# Substitutions in a minibinder against a GIY-YIG domain-containing protein

Target, from a viral metagenome: MWNVYLLEDLDHKRTYVGATLDIHRRLLQHNGIQAGGARATSGREWSRVCHVTGFPHQKSALQFEWKWKNLSKKEVGKTALGRRIQALIVLLNLEQSTSKATDYKEYVDNLQVVWEDSRNVVDV

Starting binder, 80 residues: QSEEQRKRNNENALIFLAQIPQIHPRARRLFRELLRTRSPRVLRKLEAEVKELAKKYGITEGILEELLEVLRGIAARPPQ

The two are predicted to dock like this:
Amino acid sequence: MWNVYLLEDLDHKRTYVGATLDIHRRLLQHNGIQAGGARATSGREWSRVCHVTGFPHQKSALQFEWKWKNLSKKEVGKTALGRRIQALIVLLNLEQSTSKATDYKEYVDNLQVVWEDSRNVVDV
Amino acid sequence: QSEEQRKRNNENALIFLAQIPQIHPRARRLFRELLRTRSPRVLRKLEAEVKELAKKYGITEGILEELLEVLRGIAARPPQ
């Protein structure tokens, strides 16, 4: 199952959005524990803020990832993390990721955001 | 309230706002309408719903202040 995920570095200075079949293995790669990381994440230590699941196929996940990155560039929030989350909020309230993407209502499984550890404000 | 605390409150406000659509369909509808119309009346209705949700979930006053500021900022932006 494809996931779109959000990372933040330990210094709370940088963020990263990506897509993967295996969020655990991918994080190890970003952290340099396994080969296959990304240039944008090299040399830093990362934790996962959240991941989005419920995509019917790779194409829908990649379209969501692209739109999330595109919307993030337009945000003027107070922190790098804040800009990513504000973009995510807008994206989740669209009917579809891009003009050519499948409408979210047509997904067999609903999109779900899974907040990692201490970031889950609702379930305290 | 320190600048670092305000930034953390802002991030937590955004996370709470992102979770609202999964837990409160009326607030989701109002938020989608706000994104579409940027209406002051829709903003006021959404603020009222968000205040009630913040109370229900024990959201601190500092986080609530940042959350309301986020909603007002969204309403003031030009449409995408």

The site comprised a target helix bearing Leu81, Gly82, Ile85, Gln86, Ile89 and Asn93, the preceding loop with Lys78 and Thr79, a strand carrying Trp115, and a tail with Val121 and Val122. The binder laid helix 1 across this largely nonpolar surface, with helix 2 beside target Asn93. All structures and binding outcomes described here were computed, and none was measured.

## Helix 1 and the target's Lys78 loop

The first variant carried E11S. Binder Glu11 had hydrogen-bonded to target Thr79 and rested against Thr79 and Leu81, although it lay near the like charge of target Glu8. The result was a large predicted loss. Serine only grazed the target, suggesting that glutamate's reach and hydrogen bond outweighed any repulsion.

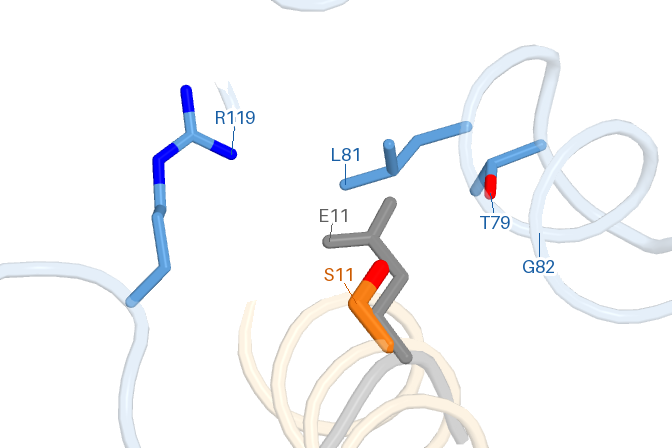
E11S beside target Thr79, Leu81, Gly82 and Arg119, with the old side chain gray, the new one orange and target residues blue. In every panel, a dashed line is a polar contact in that particular model; the text goes by what most predictions agree on, which may be fewer bonds.

N10Y replaced a helix 1 asparagine that touched only target Lys78. This variant was predicted to bind more tightly and became the best design so far. Tyr10 lay against target Gly77, Lys78 and Gly82, hydrogen-bonding to the Lys78 backbone and to Gln86. Glycines leave backbone exposed, which probably suited a flat ring.

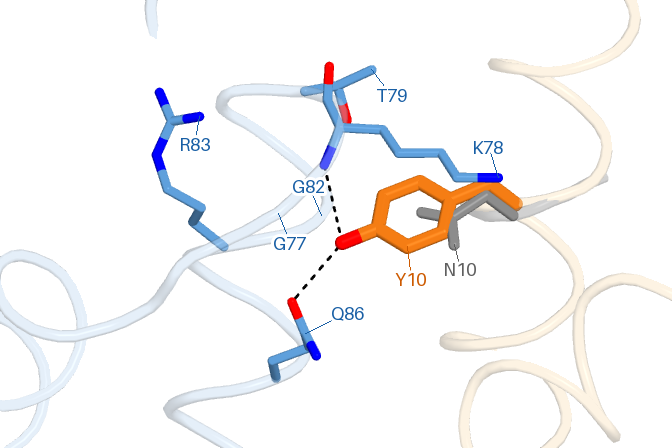
N10Y among target Gly77, Lys78, Gly82 and Gln86.

E11S was then made alongside Tyr10, where Glu11 still engaged target Thr79 and Leu81. It was again computed to be strongly unfavorable. Ser11 scarcely reached either residue, and binder Ile15 lost target Arg119. The tyrosine apparently could not compensate.

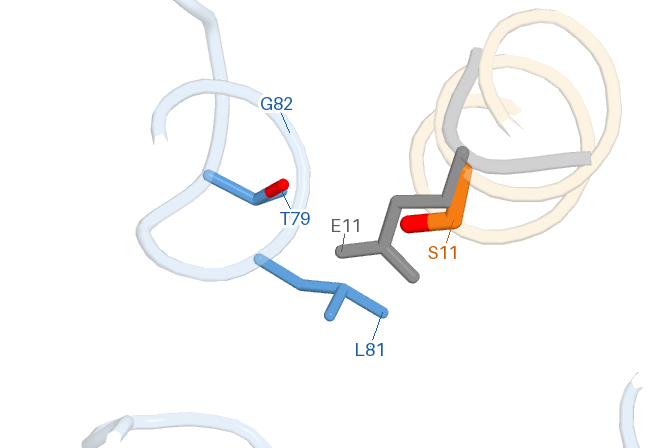
E11S near target Thr79, Leu81 and Gly82.

T60S and R77Q came together in the binder's loops. Thr60 had no stable target contact, while Arg77 formed a salt bridge with target Glu75. The pair gave a predicted gain and was carried forward. Neither new residue held a steady contact, and binder Gln22 lost its hydrogen bond to the target Val113 backbone. The contacts did not explain the gain, and neither substitution could be credited alone.

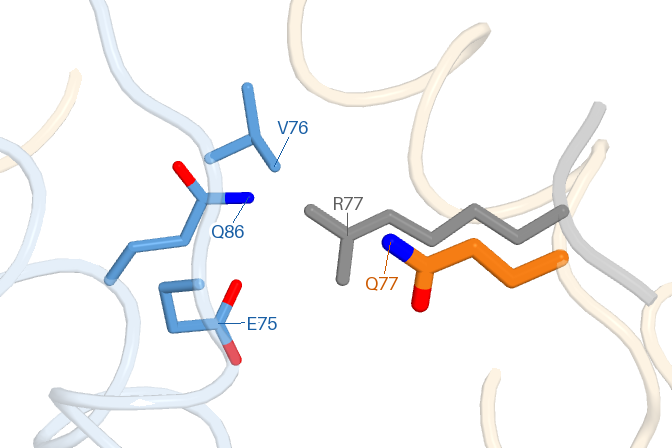
R77Q with target Glu75, Val76 and Gln86.

Y10E exchanged the ring covering target Gly77, Lys78 and Gly82 for a carboxylate. Binding was predicted to weaken. Glu10 merely brushed Gly77 and Lys78 and formed no salt bridge, so covering this patch seemed more useful than matching the lysine's charge.

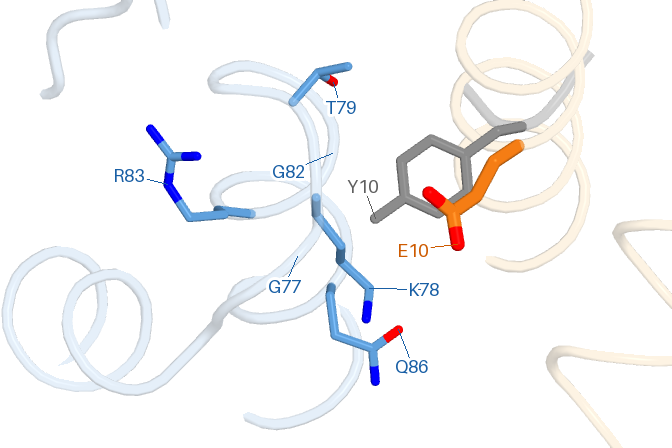
Y10E facing target Gly77, Lys78, Gly82 and Gln86.

## The nonpolar center and flanking helices

E52K reversed a charge on binder helix 3, at a position without lasting target contact. The prediction was essentially unchanged, and Glu52 stayed. Lysine also made no steady contact, probably being too distant to matter.

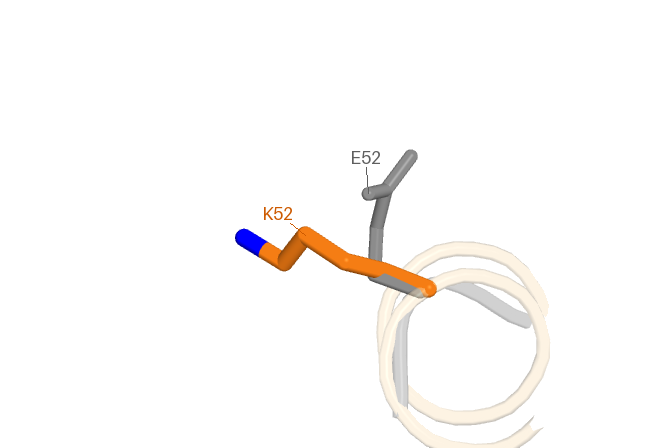
E52K, with no target residue near enough to draw.

The next variant combined A18R in helix 1 with L35M in helix 2. Ala18 had sat against target Ile89 and Trp115, and Leu35 against Asn93. The predicted loss was large, and the binder could no longer be placed reliably on the target. A long, charged arginine plausibly did not fit the nonpolar space that alanine occupied, although its effect was not separated from that of L35M.

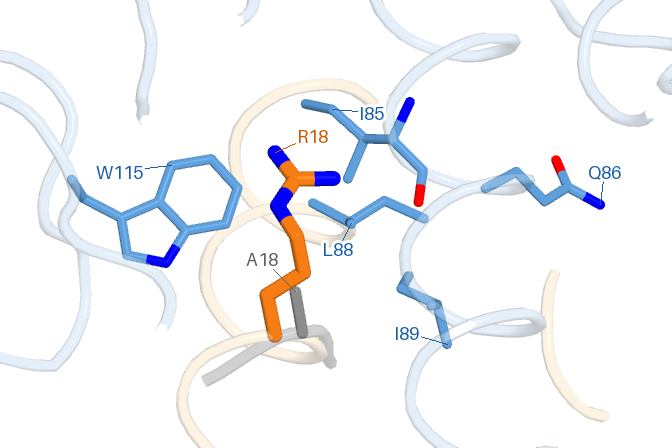
A18R laid onto the earlier design's pose, with target Ile85, Leu88, Ile89 and Trp115.

R32H was paired with Y57I. On helix 2, Arg32 had contacted target Asn93 and formed salt bridges with Glu95 and Asp109; on helix 3, Tyr57 had touched target Val122. The combination was computed to be unfavorable. His32 hydrogen-bonded to Asn93 but made neither bridge, while Ile57 met target Val122 and Val124. Lost charge pairing was a likely cause, though either substitution could have contributed.

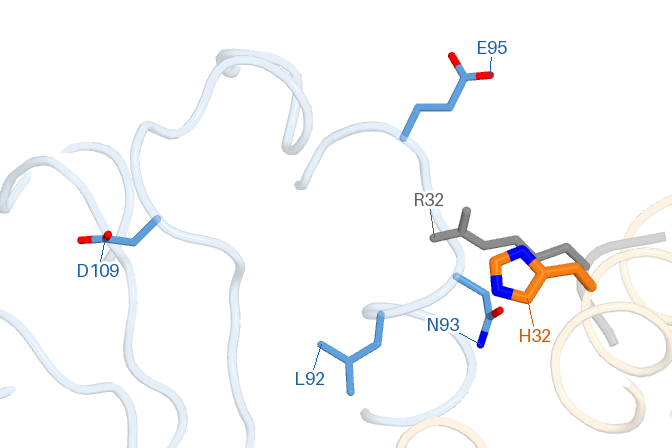
R32H beside target Leu92, Asn93, Glu95 and Asp109.

L14I altered a helix 1 leucine lying across target Gly82, Ile85, Gln86 and Ile89. The variant was predicted to bind more weakly. Isoleucine kept only Ile85 and Gln86, suggesting that branching nearer the backbone fitted this surface less well despite similar hydrophobicity.

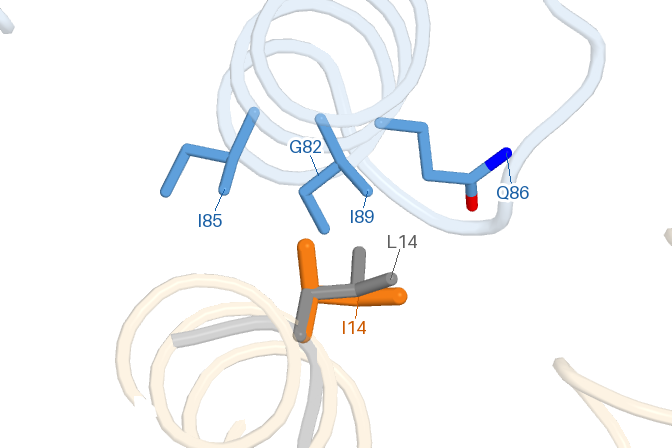
L14I against target Gly82, Ile85, Gln86 and Ile89.

F16H changed the helix 1 ring that rested on target Val121 and Val122. A predicted loss followed. His16 retained only Val122, and binder Gln19 lost hydrogen bonds to target Asn120 and the Val121 backbone. The smaller, more polar ring probably held the valine-rich tail less securely.

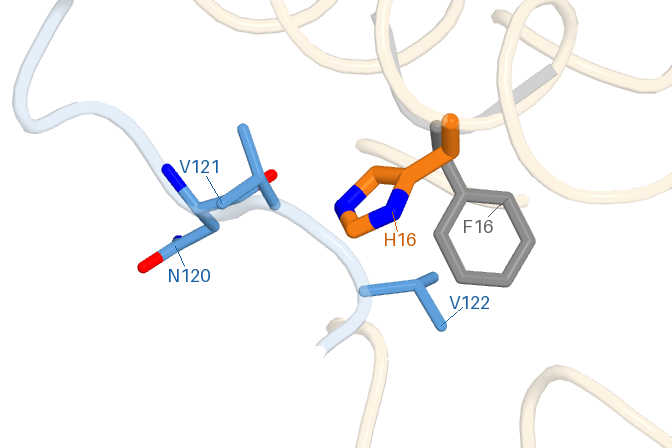
F16H near target Asn120, Val121 and Val122.

## The edges around target Asn93 and Lys78

R28F replaced a helix 2 arginine that formed a salt bridge with target Asp109. It was computed to be neutral and was not kept. Phe28 leaned on target Asn93 instead, while binder Arg32 also lost its bridge to Asp109. The new packing may have offset the missing charge pairs.

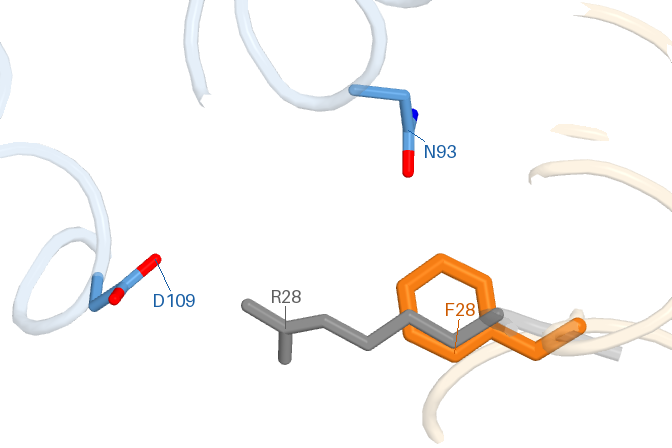
R28F with target Asn93 and Asp109.

Y10F removed the hydroxyl from binder Tyr10, a residue that hydrogen-bonded to target Gln86 and the Lys78 backbone. The change was computed to be unfavorable. Phenylalanine still covered target Gly77, Lys78 and Gly82 but made neither bond, implying that the hydroxyl contributed beyond the ring's packing.

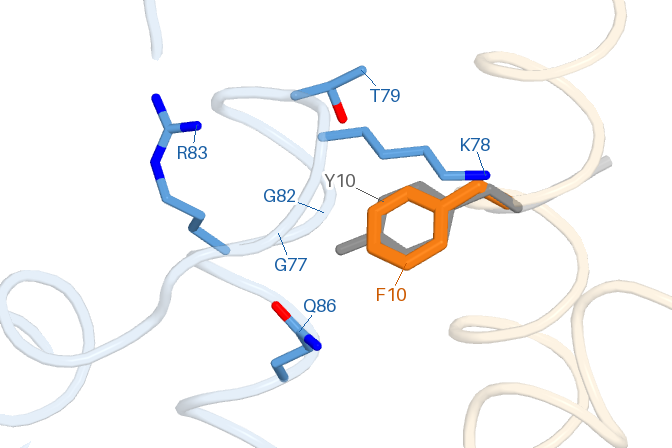
Y10F over target Gly77, Lys78, Gly82 and Gln86.

P21L substituted a helix 1 proline that lightly touched target Asn93. It brought a predicted gain and joined the best design so far. Leu21 itself only skimmed target Ile89 and Asn93. Elsewhere, binder Gln22 hydrogen-bonded to the target Val113 backbone, Arg32 bonded to target Asn93, and Ile74 reached target Gln86, while Arg28 lost its salt bridge. Proline interrupts helical hydrogen bonding, so replacing it may have helped neighboring residues settle.

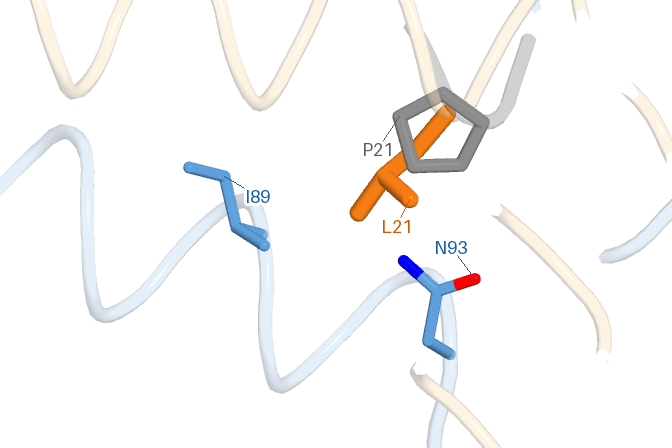
P21L next to target Ile89 and Asn93.

Y10Q and R32L were introduced together. Tyr10 now covered target Gly77 through Thr79 and Gly82, still bonding to the Lys78 backbone. Arg32 hydrogen-bonded to target Asn93 and the Leu92 backbone and paired with Asp109. The variant was predicted to bind more weakly. Gln10 hardly met the loop, and Leu32 touched Asn93 without polar bonds. Both edges lost interactions, so either could have been responsible.

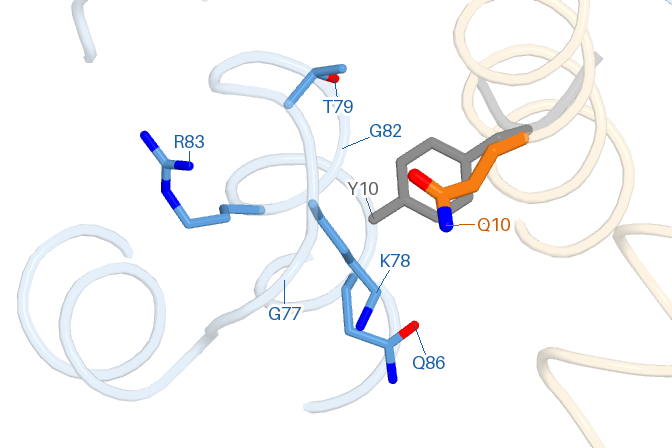
Y10Q beside target Gly77, Lys78, Thr79 and Gly82.

## The rim near target Val121 and His12

I59V shortened a binder loop residue in marginal contact with target Val121. Predicted binding was about the same, and Ile59 remained. Valine made a similarly faint contact, so the missing carbon probably mattered little.

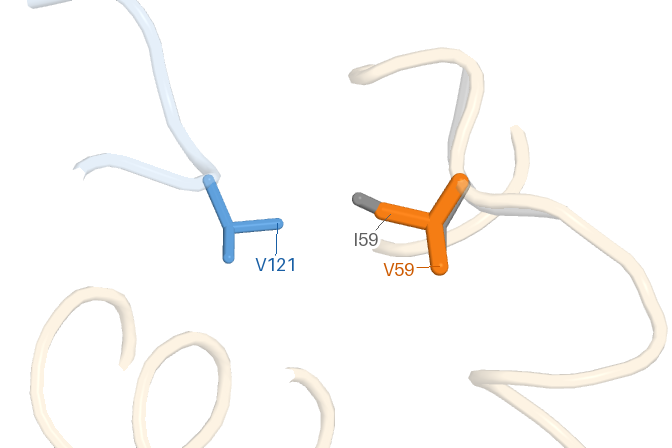
I59V near target Val121.

N12S replaced a helix 1 asparagine resting against target Val121. Neither a gain nor a loss was predicted, and it was not adopted. Serine only grazed the valine and binder Arg36 lost a salt bridge to target Glu95, suggesting that both interactions were dispensable.

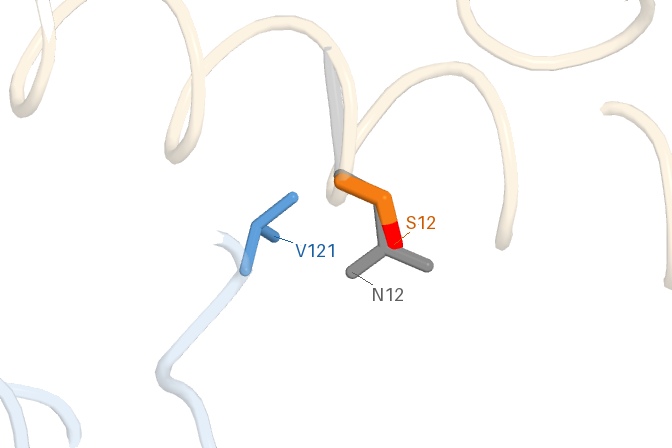
N12S beside target Val121.

R8E reversed the charge of a helix 1 arginine that brushed target His12 and Thr79. The computed effect was negligible, and Arg8 was retained. The glutamate had no stable target contact, consistent with a peripheral position.

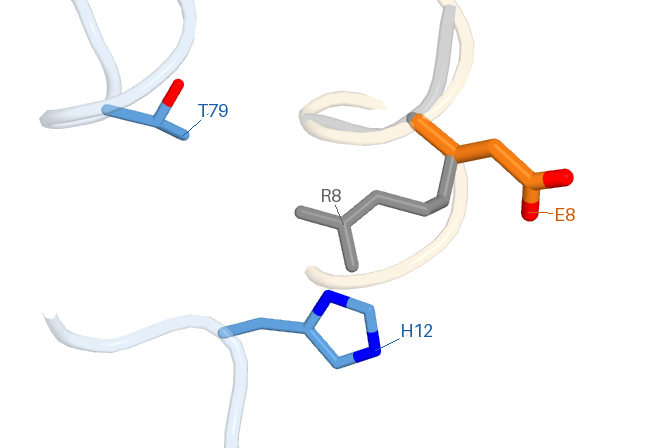
R8E with target His12 and Thr79.

## The interface as a whole

The best design overall carried N10Y, P21L, T60S and R77Q. It was predicted to bind far more tightly than the start, with a confidently modelled interface.

Final binder: QSEEQRKRNYENALIFLAQILQIHPRARRLFRELLRTRSPRVLRKLEAEVKELAKKYGISEGILEELLEVLRGIAAQPPQ

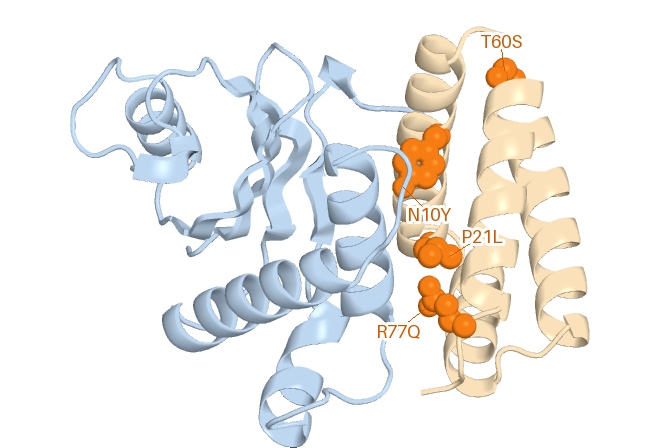
The final complex, with the target pale blue, the binder pale orange and side chains that differ from the start as orange spheres.

The predictions favored a binder whose helix 1 carried most of the interface. Position 10 needed tyrosine, with a ring over the target's glycines and a hydroxyl for hydrogen bonding, and position 11 needed glutamate's reach to target Thr79 and Leu81. Leucine at 14 suited the target helix, phenylalanine at 16 suited the tail valines, and leucine outperformed proline at 21. Paired substitutions suggested, less firmly, a small side chain at 18 against target Ile89 and Trp115, and arginine at 32 near target Asn93 and Asp109. Binder Ile15 and Gln19 also engaged target Trp115 and the tail but were never varied.

Binder positions 8, 12, 28, 52 and 59 tolerated the substitutions tried. The predictions argued against serine at 11, loss of the ring or hydroxyl at 10, isoleucine at 14, a polar ring at 16 and, probably, a bulky charged residue at 18.